# Mutating a helical minibinder against an NlpC/P60 domain

The starting design is a 64-residue minibinder that lays two helices across a site made mostly of loops on an NlpC/P60 domain-containing protein from Campylobacterales.

Target sequence: MKILKSFFFILALVSTLFEYLSAESSTNSNDALLSLAKSKLGSPYVYAKTGPNSFDCSGFVYYVFNKNNIQVPRTSIAQSKIGRKITRDKIKRGDLVFFDTSLKGHVNHSGIYLGNGKFIHASSGRANSVTISNIDGWYKDKFKWGINRK

Starting binder: MTLDEQFEQQMHALKDAVDEERDALRKALGDAFDEAIEEAFLQRMSEVLRDSRERLKAELEENQ

The predicted pose of the binder on its target:
Amino acid sequence: MKILKSFFFILALVSTLFEYLSAESSTNSNDALLSLAKSKLGSPYVYAKTGPNSFDCSGFVYYVFNKNNIQVPRTSIAQSKIGRKITRDKIKRGDLVFFDTSLKGHVNHSGIYLGNGKFIHASSGRANSVTISNIDGWYKDKFKWGINRK
Amino acid sequence: MTLDEQFEQQMHALKDAVDEERDALRKALGDAFDEAIEEAFLQRMSEVLRDSRERLKAELEENQ
């Protein structure tokens, strides 16, 4: 009885450690990608640029993901087609997010979800730079879907 | 509509119009639309977008 109880206790500790190590590894991957993205806050928006010091919307996404060895295409509409579409309520930190800002029926804008209703993107709006915006403000009725690039 | 929202809407619309013009030029020129022409177009359109943005900013902020 004592030996069996010790065995179950050791199994529980190993399972907990495995979950911790798995979560830490996943968090570190997203941390590197999001750390690079945040390091570009304030970089100017410039049409058709892909970095390292200025970006358009899809050029920013292209730069951040490719620097993290995750290939994505250059345009926002092509980026929006590279994986399974994820609804607003299921997007997670590090997912791509896509918008139709002109309400013309197709994707024309992209960014990276930060969690808590926020995303980072190169905006041609008032910020004219890489900035953080609320997905549930002006962008709410323009949101199309998210994509996890894993 | 707020000032920030007016900016977002007008600048996104202008960018979409620039993309449409680029695509039209590429279609009209075919293989003649080379890297040099594309670079010149992109540089000119970046200037137009910047200048249009400055005029919009002045107009919207003056009407505050």
């Amino acid at each position: 009885m004592k030996i069996l109880k010790s065995f179950f206790f050791i199994l529980a500790l190993v399972s907990t450690l495995f979950e911790y190590l798995s979560a830490e590894s996943s968090t570190n991957s997203n941390d590197a990608l999001l750390s690079l993205a945040k390091s570009k806050l304030g970089s100017p928006y410039v049409y058709a640029k892909t970095g390292p010091n200025s970006f358009d919307c899809s050029g920013f996404v292209y730069y951040v993901f490719n620097k993290n060895n995750i290939q994505v295409p250059r345009t926002s509409i092509a980026q929006s087609k590279i994986g399974r579409k994820i609804t607003r309520d299921k997007i997670k930190r590090g997912d791509l997010v896509f918008f139709d800002t002109s309400l013309k029926g197709h994707v024309n804008h992209s960014g990276i979800y930060l969690g808590n209703g926020k995303f980072i993107h190169a905006s041609s709006g008032r910020a004219n730079s890489v900035t953080i915006s609320n997905i549930d403000g002006w962008y709410k009725d323009k949101f199309k879907w998210g994509i996890n690039r894993k | 509509m707020t000032l920030d929202e007016q900016f977002e809407q007008q600048m996104h619309a202008l960018k979409d119009a620039v993309d449409e013009e680029r695509d039209a030029l590429r279609k009209a020129l075919g293989d003649a639309f080379d890297e040099a022409i594309e670079e010149a177009f992109l540089q000119r359109m970046s200037e137009v977008l910047r200048d249009s943005r400055e005029r919009l900013k002045a107009e919207l902020e003056e009407n505050q």

Helix 1 runs from target R126 and W138 toward K104 and Y47. Helix 2 also meets target Y47, and its R53 hydrogen-bonds to the backbone of the target's S124–R126 loop.

All structures and outcomes here are computed, not measured in a laboratory. Each mutant is compared with the baseline, the best design so far, and its mutations carry forward only if it becomes the new baseline.

## M to F at position 11, D to E at 16, R to A at 53

How does this mutant compare with the start?

Result: Computed binding goes down sharply. The model cannot place the mutant reliably. Alanine cannot make R53's hydrogen bonds to the target loop, a plausible cost, though the other mutations may contribute.

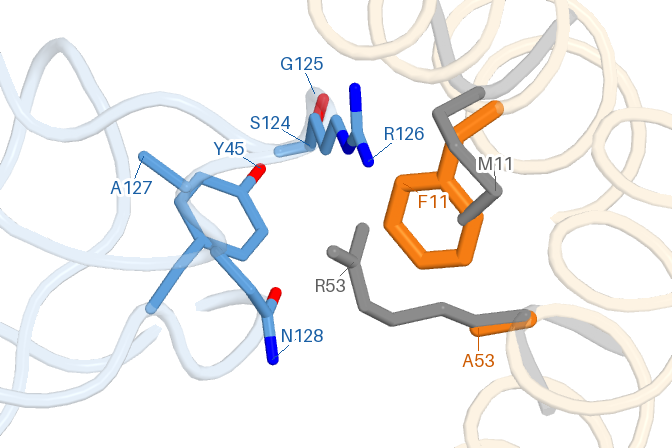
R to A at 53 and M to F at 11, overlaid on the baseline pose near target S124–N128, with old side chains gray, new ones orange and target residues blue. Here and below, any dashes link polar atoms that lie close in one sampled model; the text counts only contacts that most of the models share.

## R to H at position 22, S to N at 46

What do these polar replacements do?

Result: The mutant is far more likely to bind, by the model, and becomes the baseline. Both old residues only graze target Y47. Now both rest against it, with H22 hydrogen-bonding to the tyrosine and N46 to its backbone. Holding Y47 from both helices probably explains the gain.

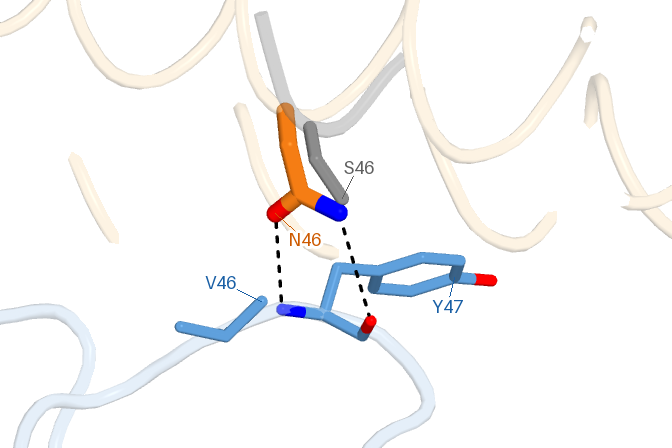
S to N at 46, beside target V46 and Y47.

## D to L at position 4, F to Y at 7, L to Y at 42

How do a leucine and two tyrosines fare?

Result: Computed binding falls steeply. L4 still touches target R126 but cannot form aspartate's salt bridge. Y7 keeps target R126 and loses G125, while Y42 retains leucine's partners. Lost charge pairing and added bulk are both possible causes.

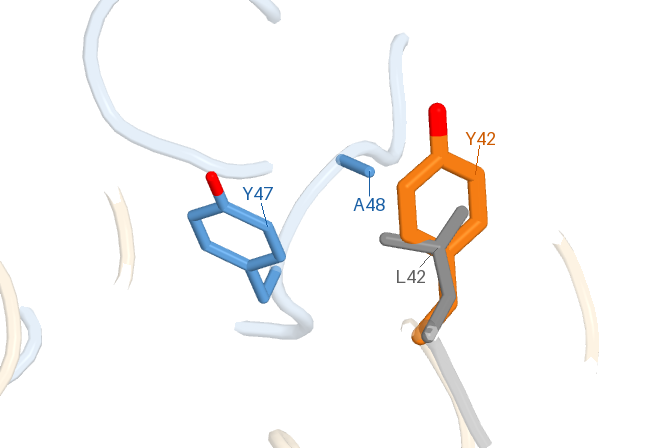
L to Y at 42, beside target Y47 and A48.

## F to Q at position 7, H to Q at 12, L to F at 49

What follows from removing two rings and adding another?

Result: By the model, binding is much less likely. Q7 loses target G125. Q12 gives up histidine's hydrogen bonds to target T101 and Y139 and its contact with W138. F49 still meets target Y47, so the helix 1 losses look more important.

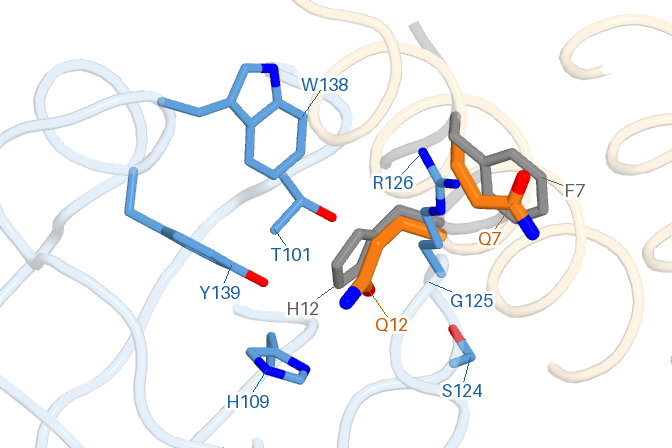
H to Q at 12 and F to Q at 7, near target T101, R126, W138 and Y139.

## E to D at position 8, D to T at 16, N to S at 46

Do these compact side chains suit the site?

Result: Computed binding drops greatly, and no dependable pose emerges. In the baseline, E8 hydrogen-bonds to target R126 and Y139, D16 to target S102 and N108, and N46 to target Y47. The replacements may not reach those partners.

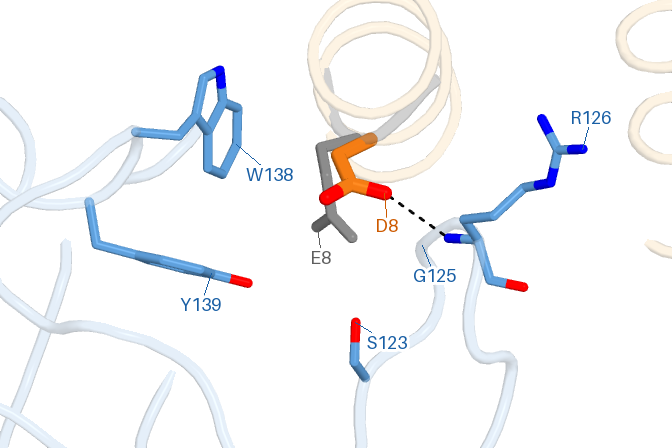
E to D at 8, near target R126, W138 and Y139.

## D to E at position 4, L to D at 42

What is the effect of these acidic residues?

Result: The model finds binding far less likely and leaves the pose uncertain. E4 preserves the charge that pairs with target R126. D42 puts a charge where leucine lies against target Y47 and A48, probably the costlier change.

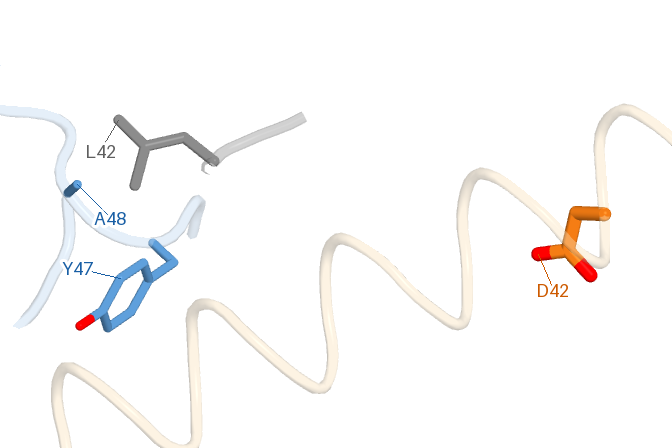
L to D at 42, overlaid on the baseline pose beside target Y47 and A48.

## M to V at position 11, K to I at 15, H to F at 22

How does a more hydrophobic helix 1 perform?

Result: Computed binding goes down. V11 shifts from target G125 to S124, and I15 trades a hydrogen bond to the target's N108 backbone for contact with Y45, Y47 and S124. F22 cannot make histidine's hydrogen bond and only brushes target Y47. The new packing apparently fails to repay the lost bonds.

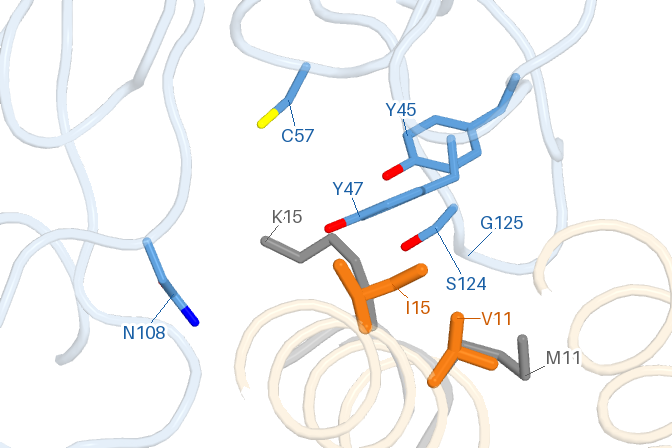
K to I at 15 and M to V at 11, near target Y45, Y47, N108 and S124.

## F to S at position 7

What does this mutation do alone?

Result: Binding becomes far less likely, by the model. Phenylalanine covers target G125 and R126, whereas serine makes no lasting contact. Glycine leaves the loop's backbone exposed, which probably suits a broad, flat ring.

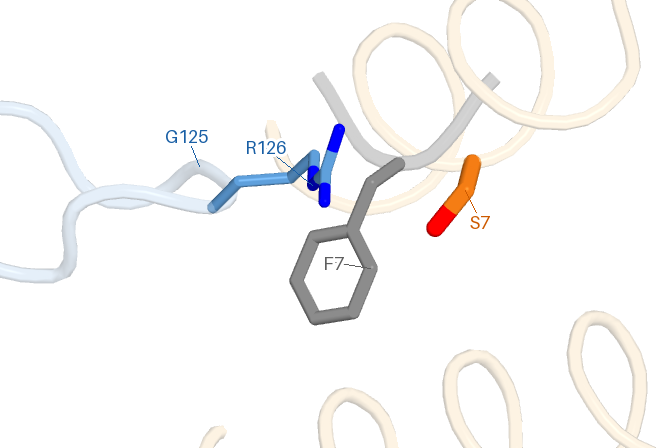
F to S at 7, beside target G125 and R126.

## F to I at position 41, N to S at 46

Which way do these helix 2 mutations move the prediction?

Result: Computed binding goes down markedly. S46 loses asparagine's hydrogen bond to the target's Y47 backbone and only skims the surface. Neither residue at binder position 41 holds a target contact, though that mutation could affect the binder's fold.

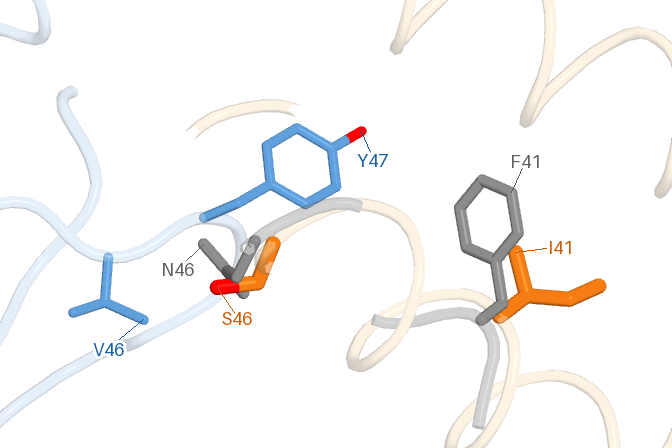
N to S at 46 and F to I at 41, with target V46 and Y47.

## E to M at position 5, A to V at 13

What comes of adding nonpolar surface here?

Result: The mutant is less likely to bind, by the model. M5 lies against target W138 as glutamate does, and V13 meets target S102 more fully than alanine. The contacts do not explain the decline.

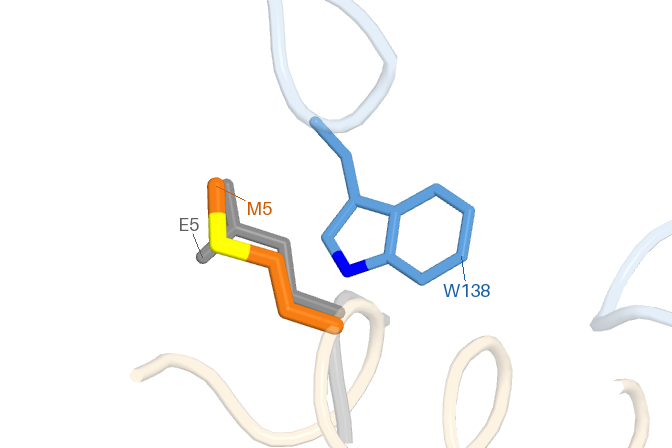
E to M at 5, beside target W138.

## D to S at position 16, L to F at 42, N to F at 46

How do a serine and two phenylalanines compare?

Result: Computed binding falls a long way, with no trustworthy pose. Two rings may crowd target Y47, F46 cannot supply asparagine's hydrogen bond, and S16 may fall short of target S102 and N108.

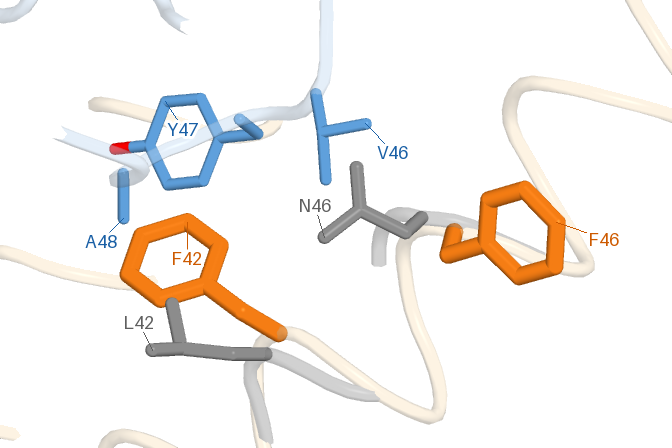
N to F at 46 and L to F at 42, overlaid on the baseline pose near target V46–A48.

## L to I at position 42

Does swapping leucine for its isomer matter?

Result: Computed binding goes up, and I42 joins the baseline. Both isomers touch target Y47 and A48, while binder D19 stops packing against target Y47. Isoleucine's branching may fit better, but the contacts show no clear cause.

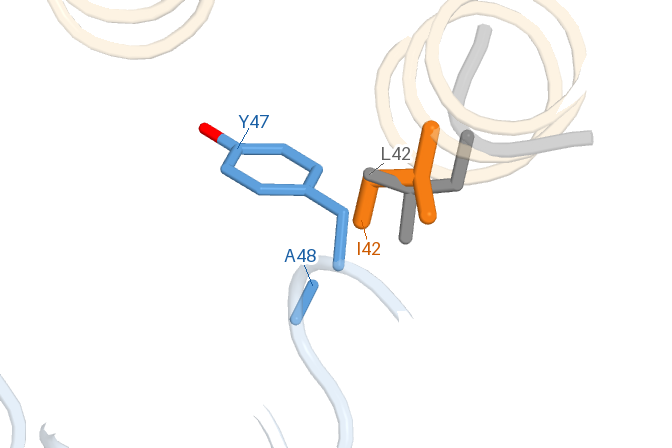
L to I at 42, beside target Y47 and A48.

## E to K at position 5, E to L at 20, R to K at 53

How does a less acidic binder fare?

Result: The model rates it much less likely to bind. K5 stays against target W138, but L20 loses the salt bridge to target K104. K53 keeps hydrogen bonds to target S124 and N128 while losing the one to G125. Either loss could contribute.

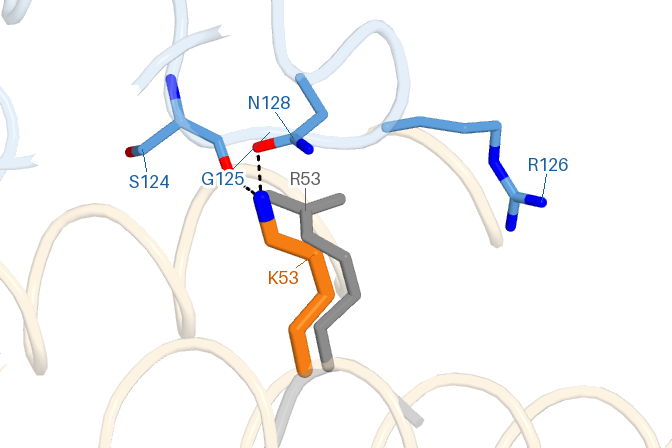
R to K at 53, near target S124, G125 and N128.

## Q to N at position 9, D to S at 16, N to I at 46

What happens when these polar residues change?

Result: Computed binding declines. N9 gains a hydrogen bond to target W138, but S16 loses the salt bridge to target K104 and the hydrogen bond to N108. I46 touches target V46 instead of bonding to Y47. The losses seem to outweigh the gain.

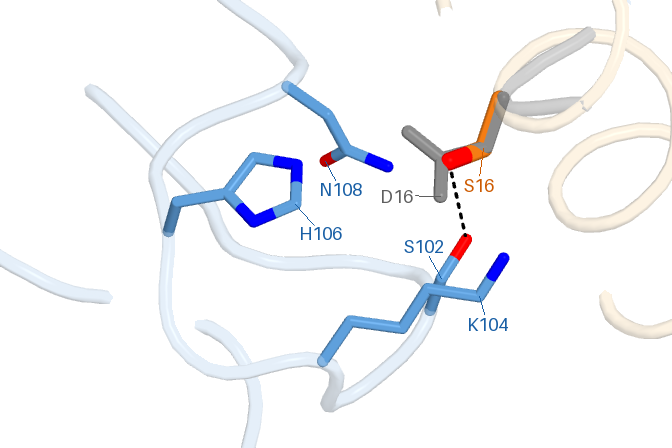
D to S at 16, near target S102, K104 and N108.

## D to E at position 4, A to M at 13, D to E at 19

What do longer side chains do here?

Result: Binding is more likely, by the model, and all three enter the baseline. M13 rests on target S102, which alanine hardly reaches. E4 trades a salt bridge for packing against target R126, and E19 trades a hydrogen bond for packing against target Y47. Extra reach may help, but no mutation is isolated.

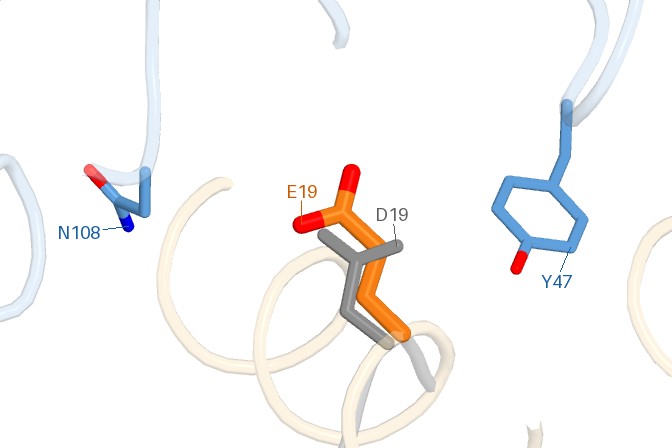
D to E at 19, near target Y47 and N108.

## M to D at position 13, V to I at 18, R to Y at 53

How does this mixed set perform?

Result: Computed binding rises, making this mutant the baseline. D13 hydrogen-bonds to target S102, where methionine only packs, and I18 keeps valine's contact with target Y47. Y53 replaces arginine's bonds to the target's S124 and G125 backbone with one to the R126 backbone, and lies against R126 and N128. The credit may be shared.

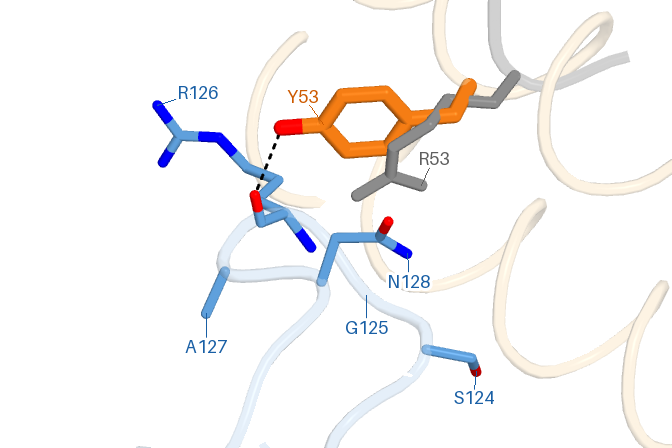
R to Y at 53, beside target S124–N128.

## E to F at position 19, N to H at 46, L to I at 49

What do these mutations around target Y47 do?

Result: The mutant is less likely to bind, by the model. H46 keeps the backbone hydrogen bond to target Y47, and I49 meets that residue more fully than leucine. F19 leaves target Y47 for T75, one possible cause.

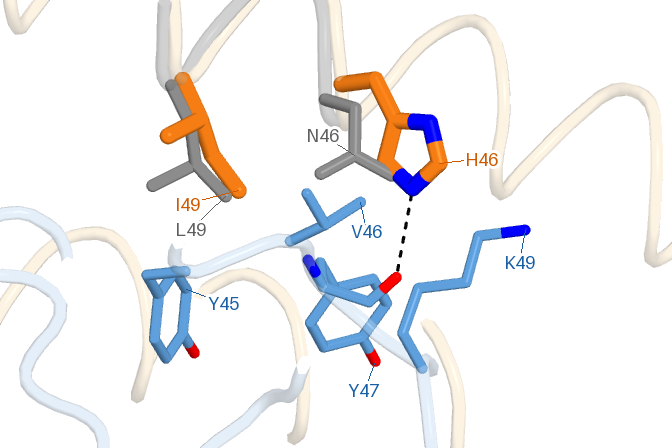
N to H at 46 and L to I at 49, near target Y45, V46 and Y47.

## The best design and what this target wants

The best design carries E4, D13, I18, E19, H22, I42, N46 and Y53. Its modelled interface is confident, and its computed binding is far above that of the start.

Final binder: MTLEEQFEQQMHDLKDAIEEEHDALRKALGDAFDEAIEEAFIQRMNEVLRDSYERLKAELEENQ

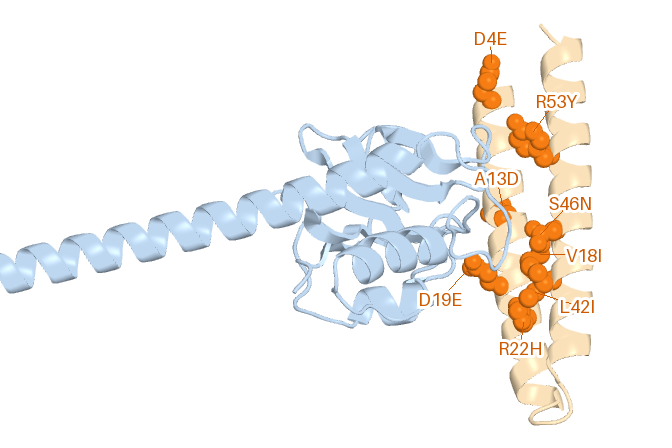
The final complex, with the target pale blue, the binder pale orange and side chains that differ from the start as orange spheres.

The predictions favor surrounding target Y47 from both helices, with hydrogen bonds from binder H22 and N46 and packing from I18, E19 and I42. Isoleucine at 42 is the only gain shown by a lone mutation.

At the target's G125–N128 loop, they favor the binder's F7 ring and bonds to the target backbone from E8 and Y53. Binder H12 fits among target T101, H109, W138 and Y139. Acidic binder residues D16 and E20 pair with target K104, while binder D13 hydrogen-bonds to target S102.

The predictions argue most directly against serine at binder position 7. With less certainty, because the mutations come in groups, they also disfavor an aromatic or acidic residue at 42, replacing N46, and giving up the polar contacts of E8, H12, D16, E20 or H22.